# Reading an antibody interface with a transposase

The starting design is an antibody Fv that sits across a loop, a helix and a strand of its target, an IS200/IS605 family transposase from Chloroflexota.

Target: MPFWRNYYHIVWATKNREPFITPTIEPRLFAYIVRKSAELGAYVYAIDGWTEHTHAVAAIPPHVAVSHWVKTIKGASSHDLNQQGLPSHFAWQRGYGVLTLGQR

Starting design: VH: QVQLQQSGPELVRPGASVKISCKASGYTYTGYIMNWVKQRPGQGLEWIGWIFSRDDSTKYNEKFKGKATLTVDKSSSTAFMQLSSLTSEDSAVYFCATRYSRDSEYWGQGTTVTVSS VL: DIVMTQAAFSNPVTLGTSASISCRSSKSLLSPVVPPKLYWYLQRPGQSPQLLIYRVSNRDSGVPDRFSGSGSGTDFALRISRVEAEDVGVYYCGQEHDGLLTFGTGTKLELK

Binder residues carry H: (heavy) or L: (light), target residues have no prefix, and numbering is sequential along each chain. The heavy chain covers the target loop from N16 to T24 and reaches W50 through E52. The light chain meets E26 and F30 on the helix and follows the strand from Y45 to W50. All structures and outcomes here are plausible computed predictions, untested by experiment.

Each mutant is compared with the baseline, the best design so far.

## 1. H:I33T and H:D55Y

H:I33 in CDR-H1 rests against T22 and T51, while H:D55 in CDR-H2 grazes P87. Together, these replacements are predicted to disfavor binding, so neither is kept.

H:Y55 reaches F20 and P87 and hydrogen-bonds to S88, and H:R102 gains a salt bridge to D48. However, the pose shifts, H:T33 now meets P23, and H:T30 loses its hydrogen bonds to E18. The lost anchoring may outweigh the gains.

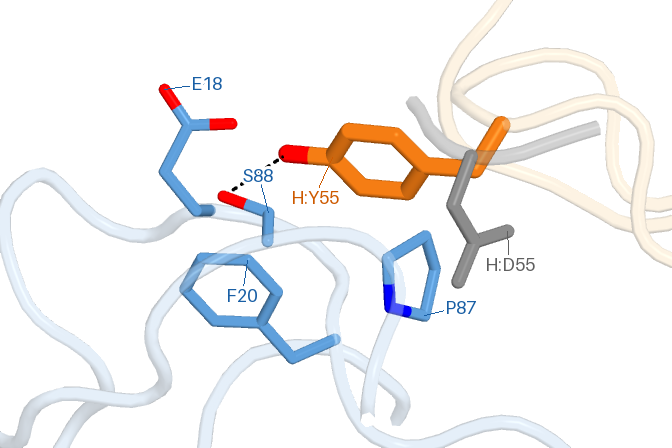
H:D55Y beside E18, F20, P87 and S88, with the old side chain gray, the new one orange and target residues blue. Dashes in these pictures mark polar contacts in a single prediction; a bond that most other predictions lack is treated as absent in the text.

## 2. H:W50Y

H:W50 in CDR-H2 lies against T22, P23 and T24. With tyrosine here, the binder is expected to outbind the baseline, and this mutant takes its place.

H:Y50 still covers T22 and P23, and adds hydrogen bonds to the side chain and backbone of T24. A ring tipped with a hydroxyl probably suits this loop, where proline sits between polar threonines.

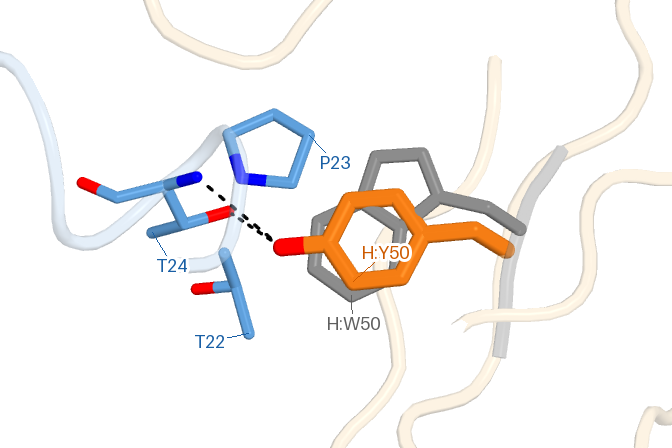
H:W50Y beside T22, P23 and T24.

## 3. L:R55Y

L:R55 in CDR-L2 forms a salt bridge with D48 and a hydrogen bond to the G49 backbone. The predicted effect of tyrosine is a reduction in binding, so arginine stays.

L:Y55 only brushes D48, G49 and W50, and light-chain packing on F30 and W50 slips. Although H:R102 picks up a salt bridge to D48, it apparently cannot make up for losing a well-placed charge and hydrogen-bond donor.

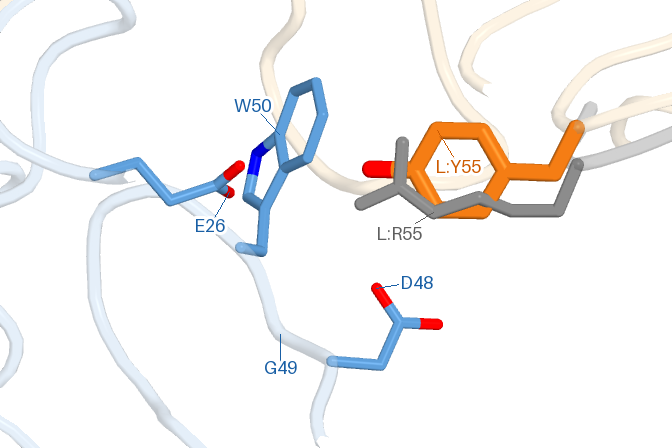
L:R55Y with E26, D48, G49 and W50.

## 4. H:Y50K and L:D98G

H:Y50 holds the T22 to T24 stretch, while L:D98 in CDR-L3 lightly touches P23 and P27. With these replacements, the modelled association deteriorates sharply, and the baseline stands.

No reliable pose emerges. Lysine removes a packing ring and glycine may loosen CDR-L3, but their effects cannot be separated.

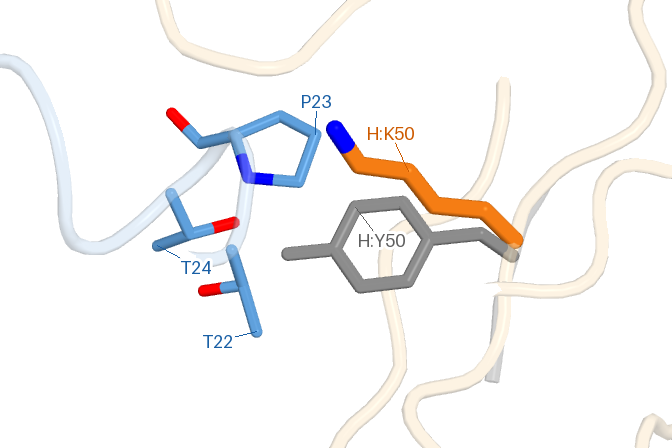
H:Y50K laid onto the earlier pose, near T22, P23 and T24.

## 5. H:Y100K

In the current baseline, H:Y100 in CDR-H3 only skims T51 and E52. Lysine here has a neutral influence on predicted binding and is not adopted.

H:K100 leans on W50 and H:R99 gains a salt bridge to E26, while H:T30 gives up a hydrogen bond to E18. Gains and losses seem to cancel.

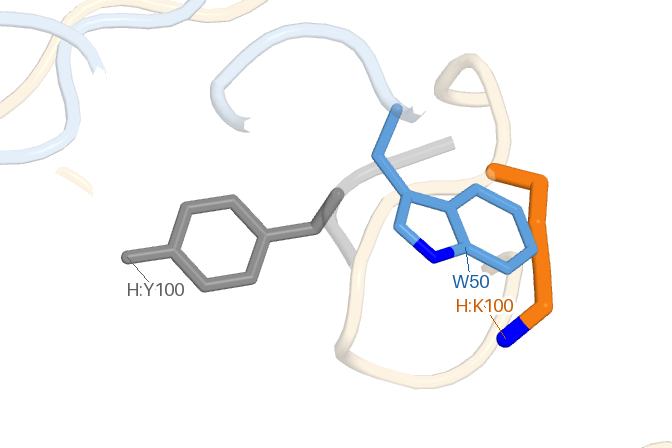
H:Y100K near W50, with the old binder laid onto the new pose.

## 6. L:K37R and L:G99K

L:K37 in CDR-L1 makes a salt bridge with E26, and L:G99 in CDR-L3 just reaches P23 and T24. With both replacements, the binder is expected to fall far short of the baseline, which stays.

The mutant cannot be placed with confidence. Arginine retains the positive charge, so the cause may be its different shape, or crowding where lysine replaces the tiny glycine.

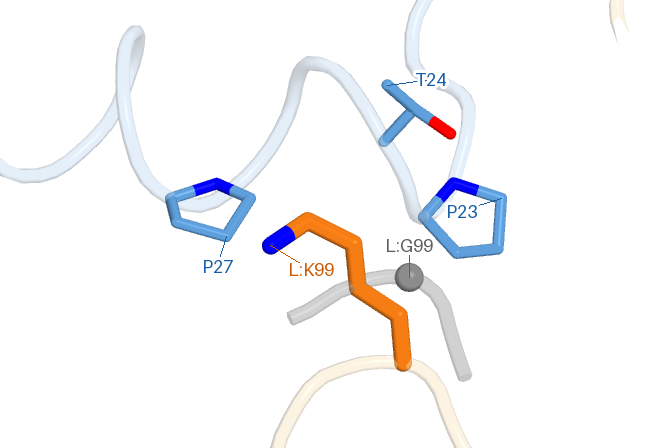
L:G99K beside P23, T24 and P27.

## 7. H:Y29W and L:K37P

H:Y29 in CDR-H1 grazes N16, R17 and E18, while L:K37 pairs with E26. The computed effect on binding is a large reduction, and the pair is discarded.

The bound geometry is uncertain. Proline cannot form the salt bridge and restricts the backbone, though the bulky tryptophan could also contribute.

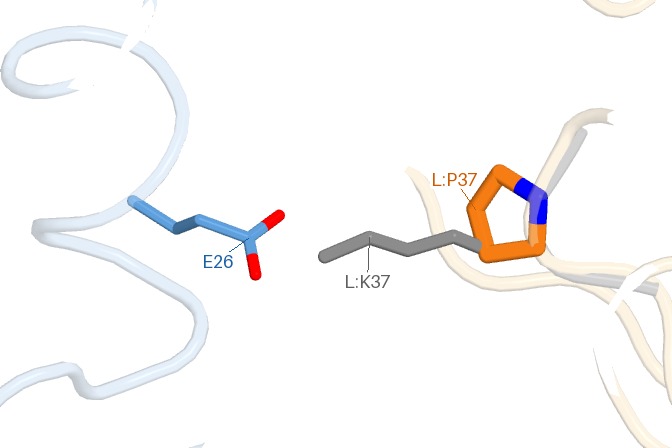
L:K37P laid onto the earlier pose, near E26.

## 8. H:G31K and H:Y50N

H:G31 in CDR-H1 hydrogen-bonds through its backbone to E18, and H:Y50 engages T22 through T24. With these replacements, predicted association weakens greatly, leaving the baseline unchanged.

There is no dependable pose to inspect. Lysine may disturb the close backbone approach to E18, and asparagine probably lacks the reach and surface of tyrosine.

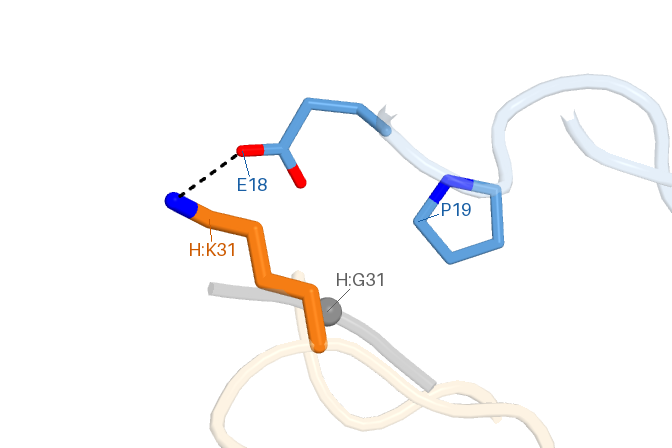
H:G31K beside E18 and P19.

## 9. H:G31K and H:R102V

H:G31 again starts from its backbone bond to E18, while H:R102 in CDR-H3 lies against W50. This combination is predicted to strongly disfavor binding and is dropped.

Again the pose is unresolved. Suspicion falls on the recurring H:G31K, but it is not tested alone, and valine may be too short to reach W50.

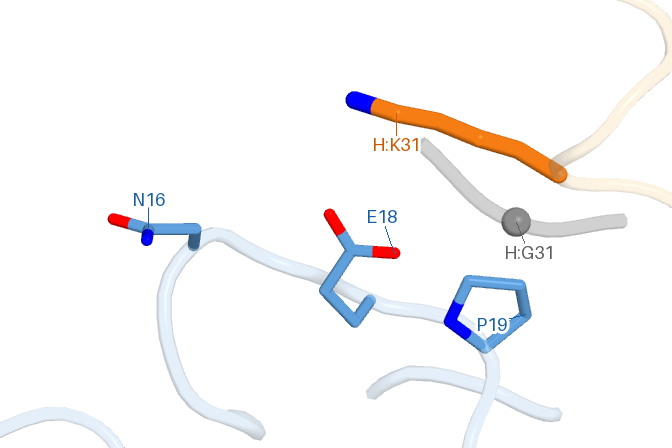
H:G31K with N16, E18 and P19.

## 10. H:R102K and L:V34T

H:R102 contacts W50, and L:V34 in CDR-L1 rests on F30. With both replacements included, the binder is expected to outbind the baseline, so both carry forward.

H:K102 preserves the W50 contact, as suits a long cationic side chain beside an aromatic ring. L:T34 only brushes F30, I47 and D48. These contacts do not explain the gain, and neither replacement can take sole credit.

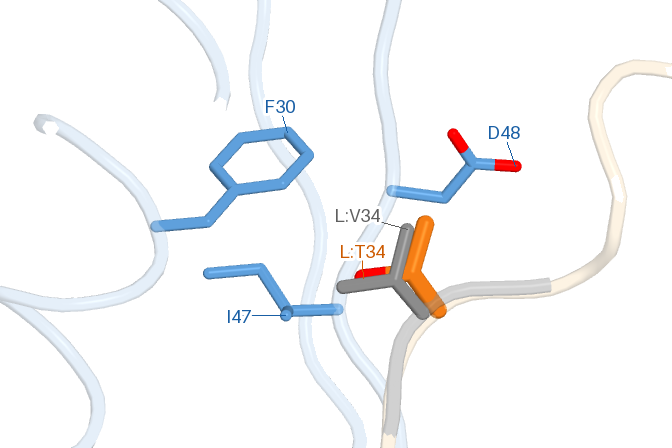
L:V34T beside F30, I47 and D48.

## 11. H:Y100S and L:D98H

H:Y100 is now well engaged, packing against P19 and E52 and hydrogen-bonding to the R17 backbone and, through its own backbone, to T51. L:D98 skims P23 and P27. The predicted effect of replacing both is a steep reduction in binding, so the baseline holds.

No trustworthy pose results. Serine probably cannot span the gap that tyrosine fills, although histidine may share the responsibility.

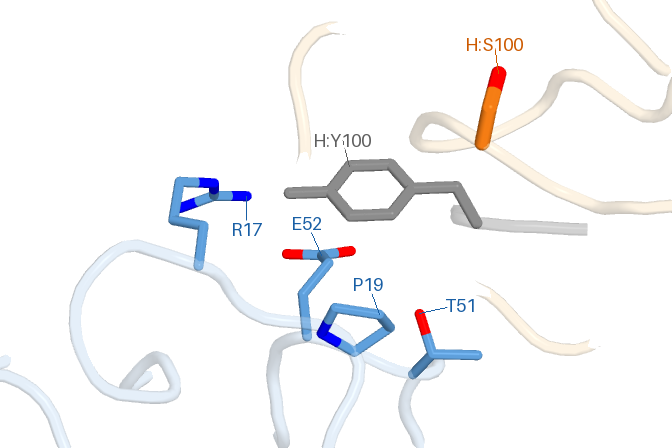
H:Y100S laid onto the earlier pose, with R17, P19, T51 and E52.

## 12. H:S57N and L:K37Q

H:S57 in CDR-H2 has no persistent target contact, whereas L:K37 bridges to E26. With this pair, modelled association deteriorates severely, and neither replacement is retained.

The placement is uncertain, but losing the charge opposite E26 is a likely cause. Arginine, proline and glutamine at L:37 all occur in mutants with much weaker predicted binding, though always alongside another replacement.

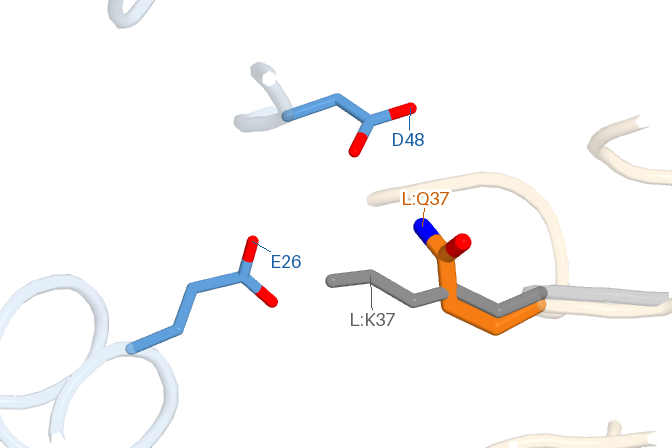
L:K37Q laid onto the earlier pose, near E26 and D48.

## 13. H:Y100A and H:K102S

H:Y100 spans R17, P19, T51 and E52, and H:K102 leans on W50. Shortening both is predicted to disfavor binding heavily, so the baseline remains.

Neither small residue keeps a lasting target contact, despite added packing elsewhere on P19, F30 and D48. Given the earlier tolerance of H:Y100K, CDR-H3 may need reach more than an aromatic ring.

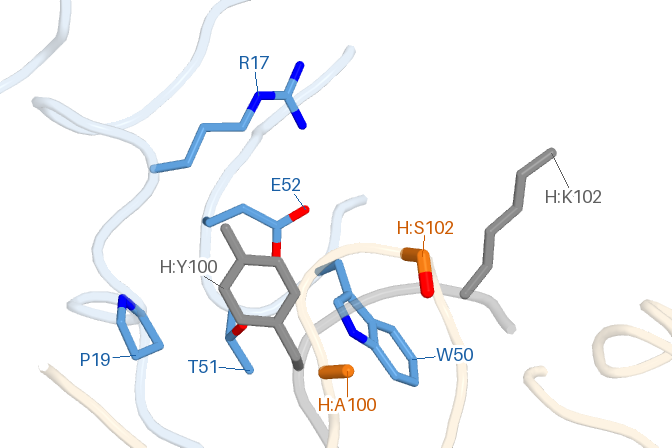
H:Y100A and H:K102S with R17, P19, W50, T51 and E52.

## 14. H:K102N

Here H:K102, which rests on W50, is replaced alone. With asparagine, the binder is expected to underperform the baseline, and lysine stays.

H:N102 leaves W50 and merely grazes E52, while H:Y100 loses a backbone hydrogen bond to T51. This suggests that length, positive charge or both help seat CDR-H3.

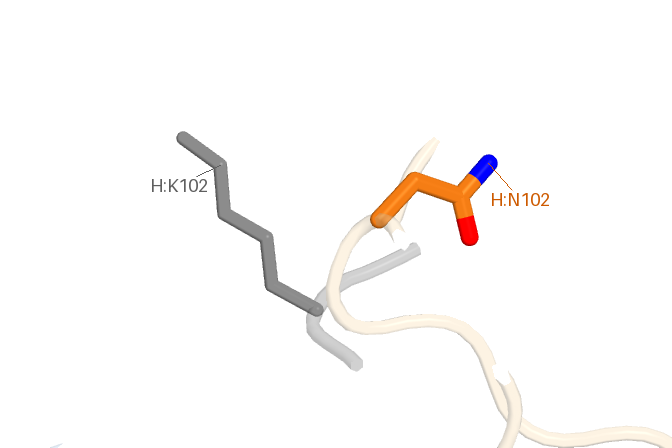
H:K102N, with the old binder laid onto the new pose.

## 15. H:Y29T and L:L30Y

H:Y29 now lies against R17, while L:L30 in CDR-L1 makes no stable target contact. The computed effect on binding is an improvement, and this mutant becomes the baseline.

H:T29 settles against E18 and P19, and H:R54 adds packing on E18. L:Y30 still has no regular contact. The smaller threonine may fit the loop more closely, but an indirect contribution from L:Y30 remains possible.

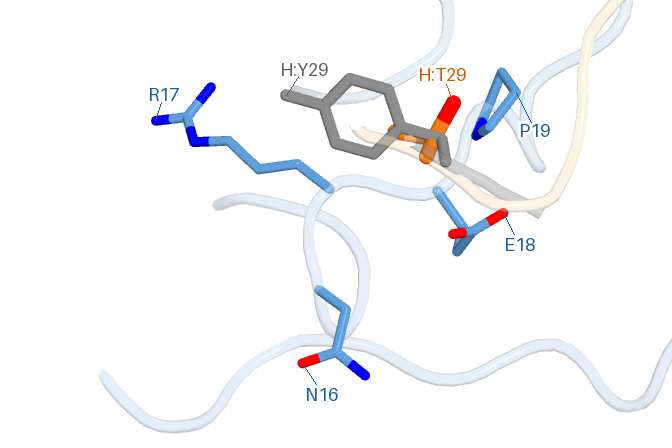
H:Y29T beside N16, R17, E18 and P19.

## The resulting design and the target's preferences

The best design carries H:Y29T, H:W50Y, H:R102K, L:L30Y and L:V34T. It is predicted to bind far better than the start, with a confidently modelled interface.

Final design: VH: QVQLQQSGPELVRPGASVKISCKASGYTTTGYIMNWVKQRPGQGLEWIGYIFSRDDSTKYNEKFKGKATLTVDKSSSTAFMQLSSLTSEDSAVYFCATRYSKDSEYWGQGTTVTVSS VL: DIVMTQAAFSNPVTLGTSASISCRSSKSLYSPVTPPKLYWYLQRPGQSPQLLIYRVSNRDSGVPDRFSGSGSGTDFALRISRVEAEDVGVYYCGQEHDGLLTFGTGTKLELK

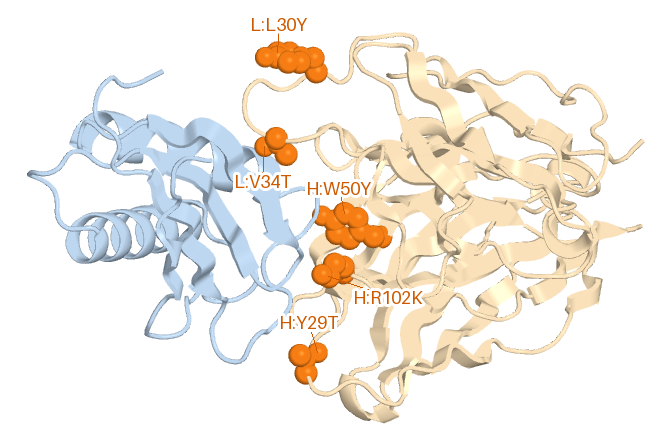
The final complex, with the target pale blue, the binder pale orange and side chains that differ from the start as orange spheres.

Along the target loop, the predictions favor close packing combined with hydrogen bonds. H:T30, H:G31 and H:R54 hold E18, with a compact H:T29 alongside, while H:I33 and H:F52 supply hydrophobic surface. H:Y50, the only improvement isolated by a single replacement, offers a ring and a hydroxyl to T22 through T24.

On the helix and strand, they favor positive partners for the acids: L:K37 for E26 and L:R55 for D48. L:V33 and, in the final complex, L:T34 hydrogen-bond to the I47 backbone. Around W50 through E52, they favor long side chains, with tyrosine at H:100 (lysine is tolerated in an earlier baseline) and lysine or arginine at H:102.

The predictions argue against removing the charge at L:55 or shortening H:102. Less certainly, because the evidence comes from paired replacements, they also discourage replacing L:K37, enlarging H:G31, shrinking H:Y100 or giving up the ring at H:50.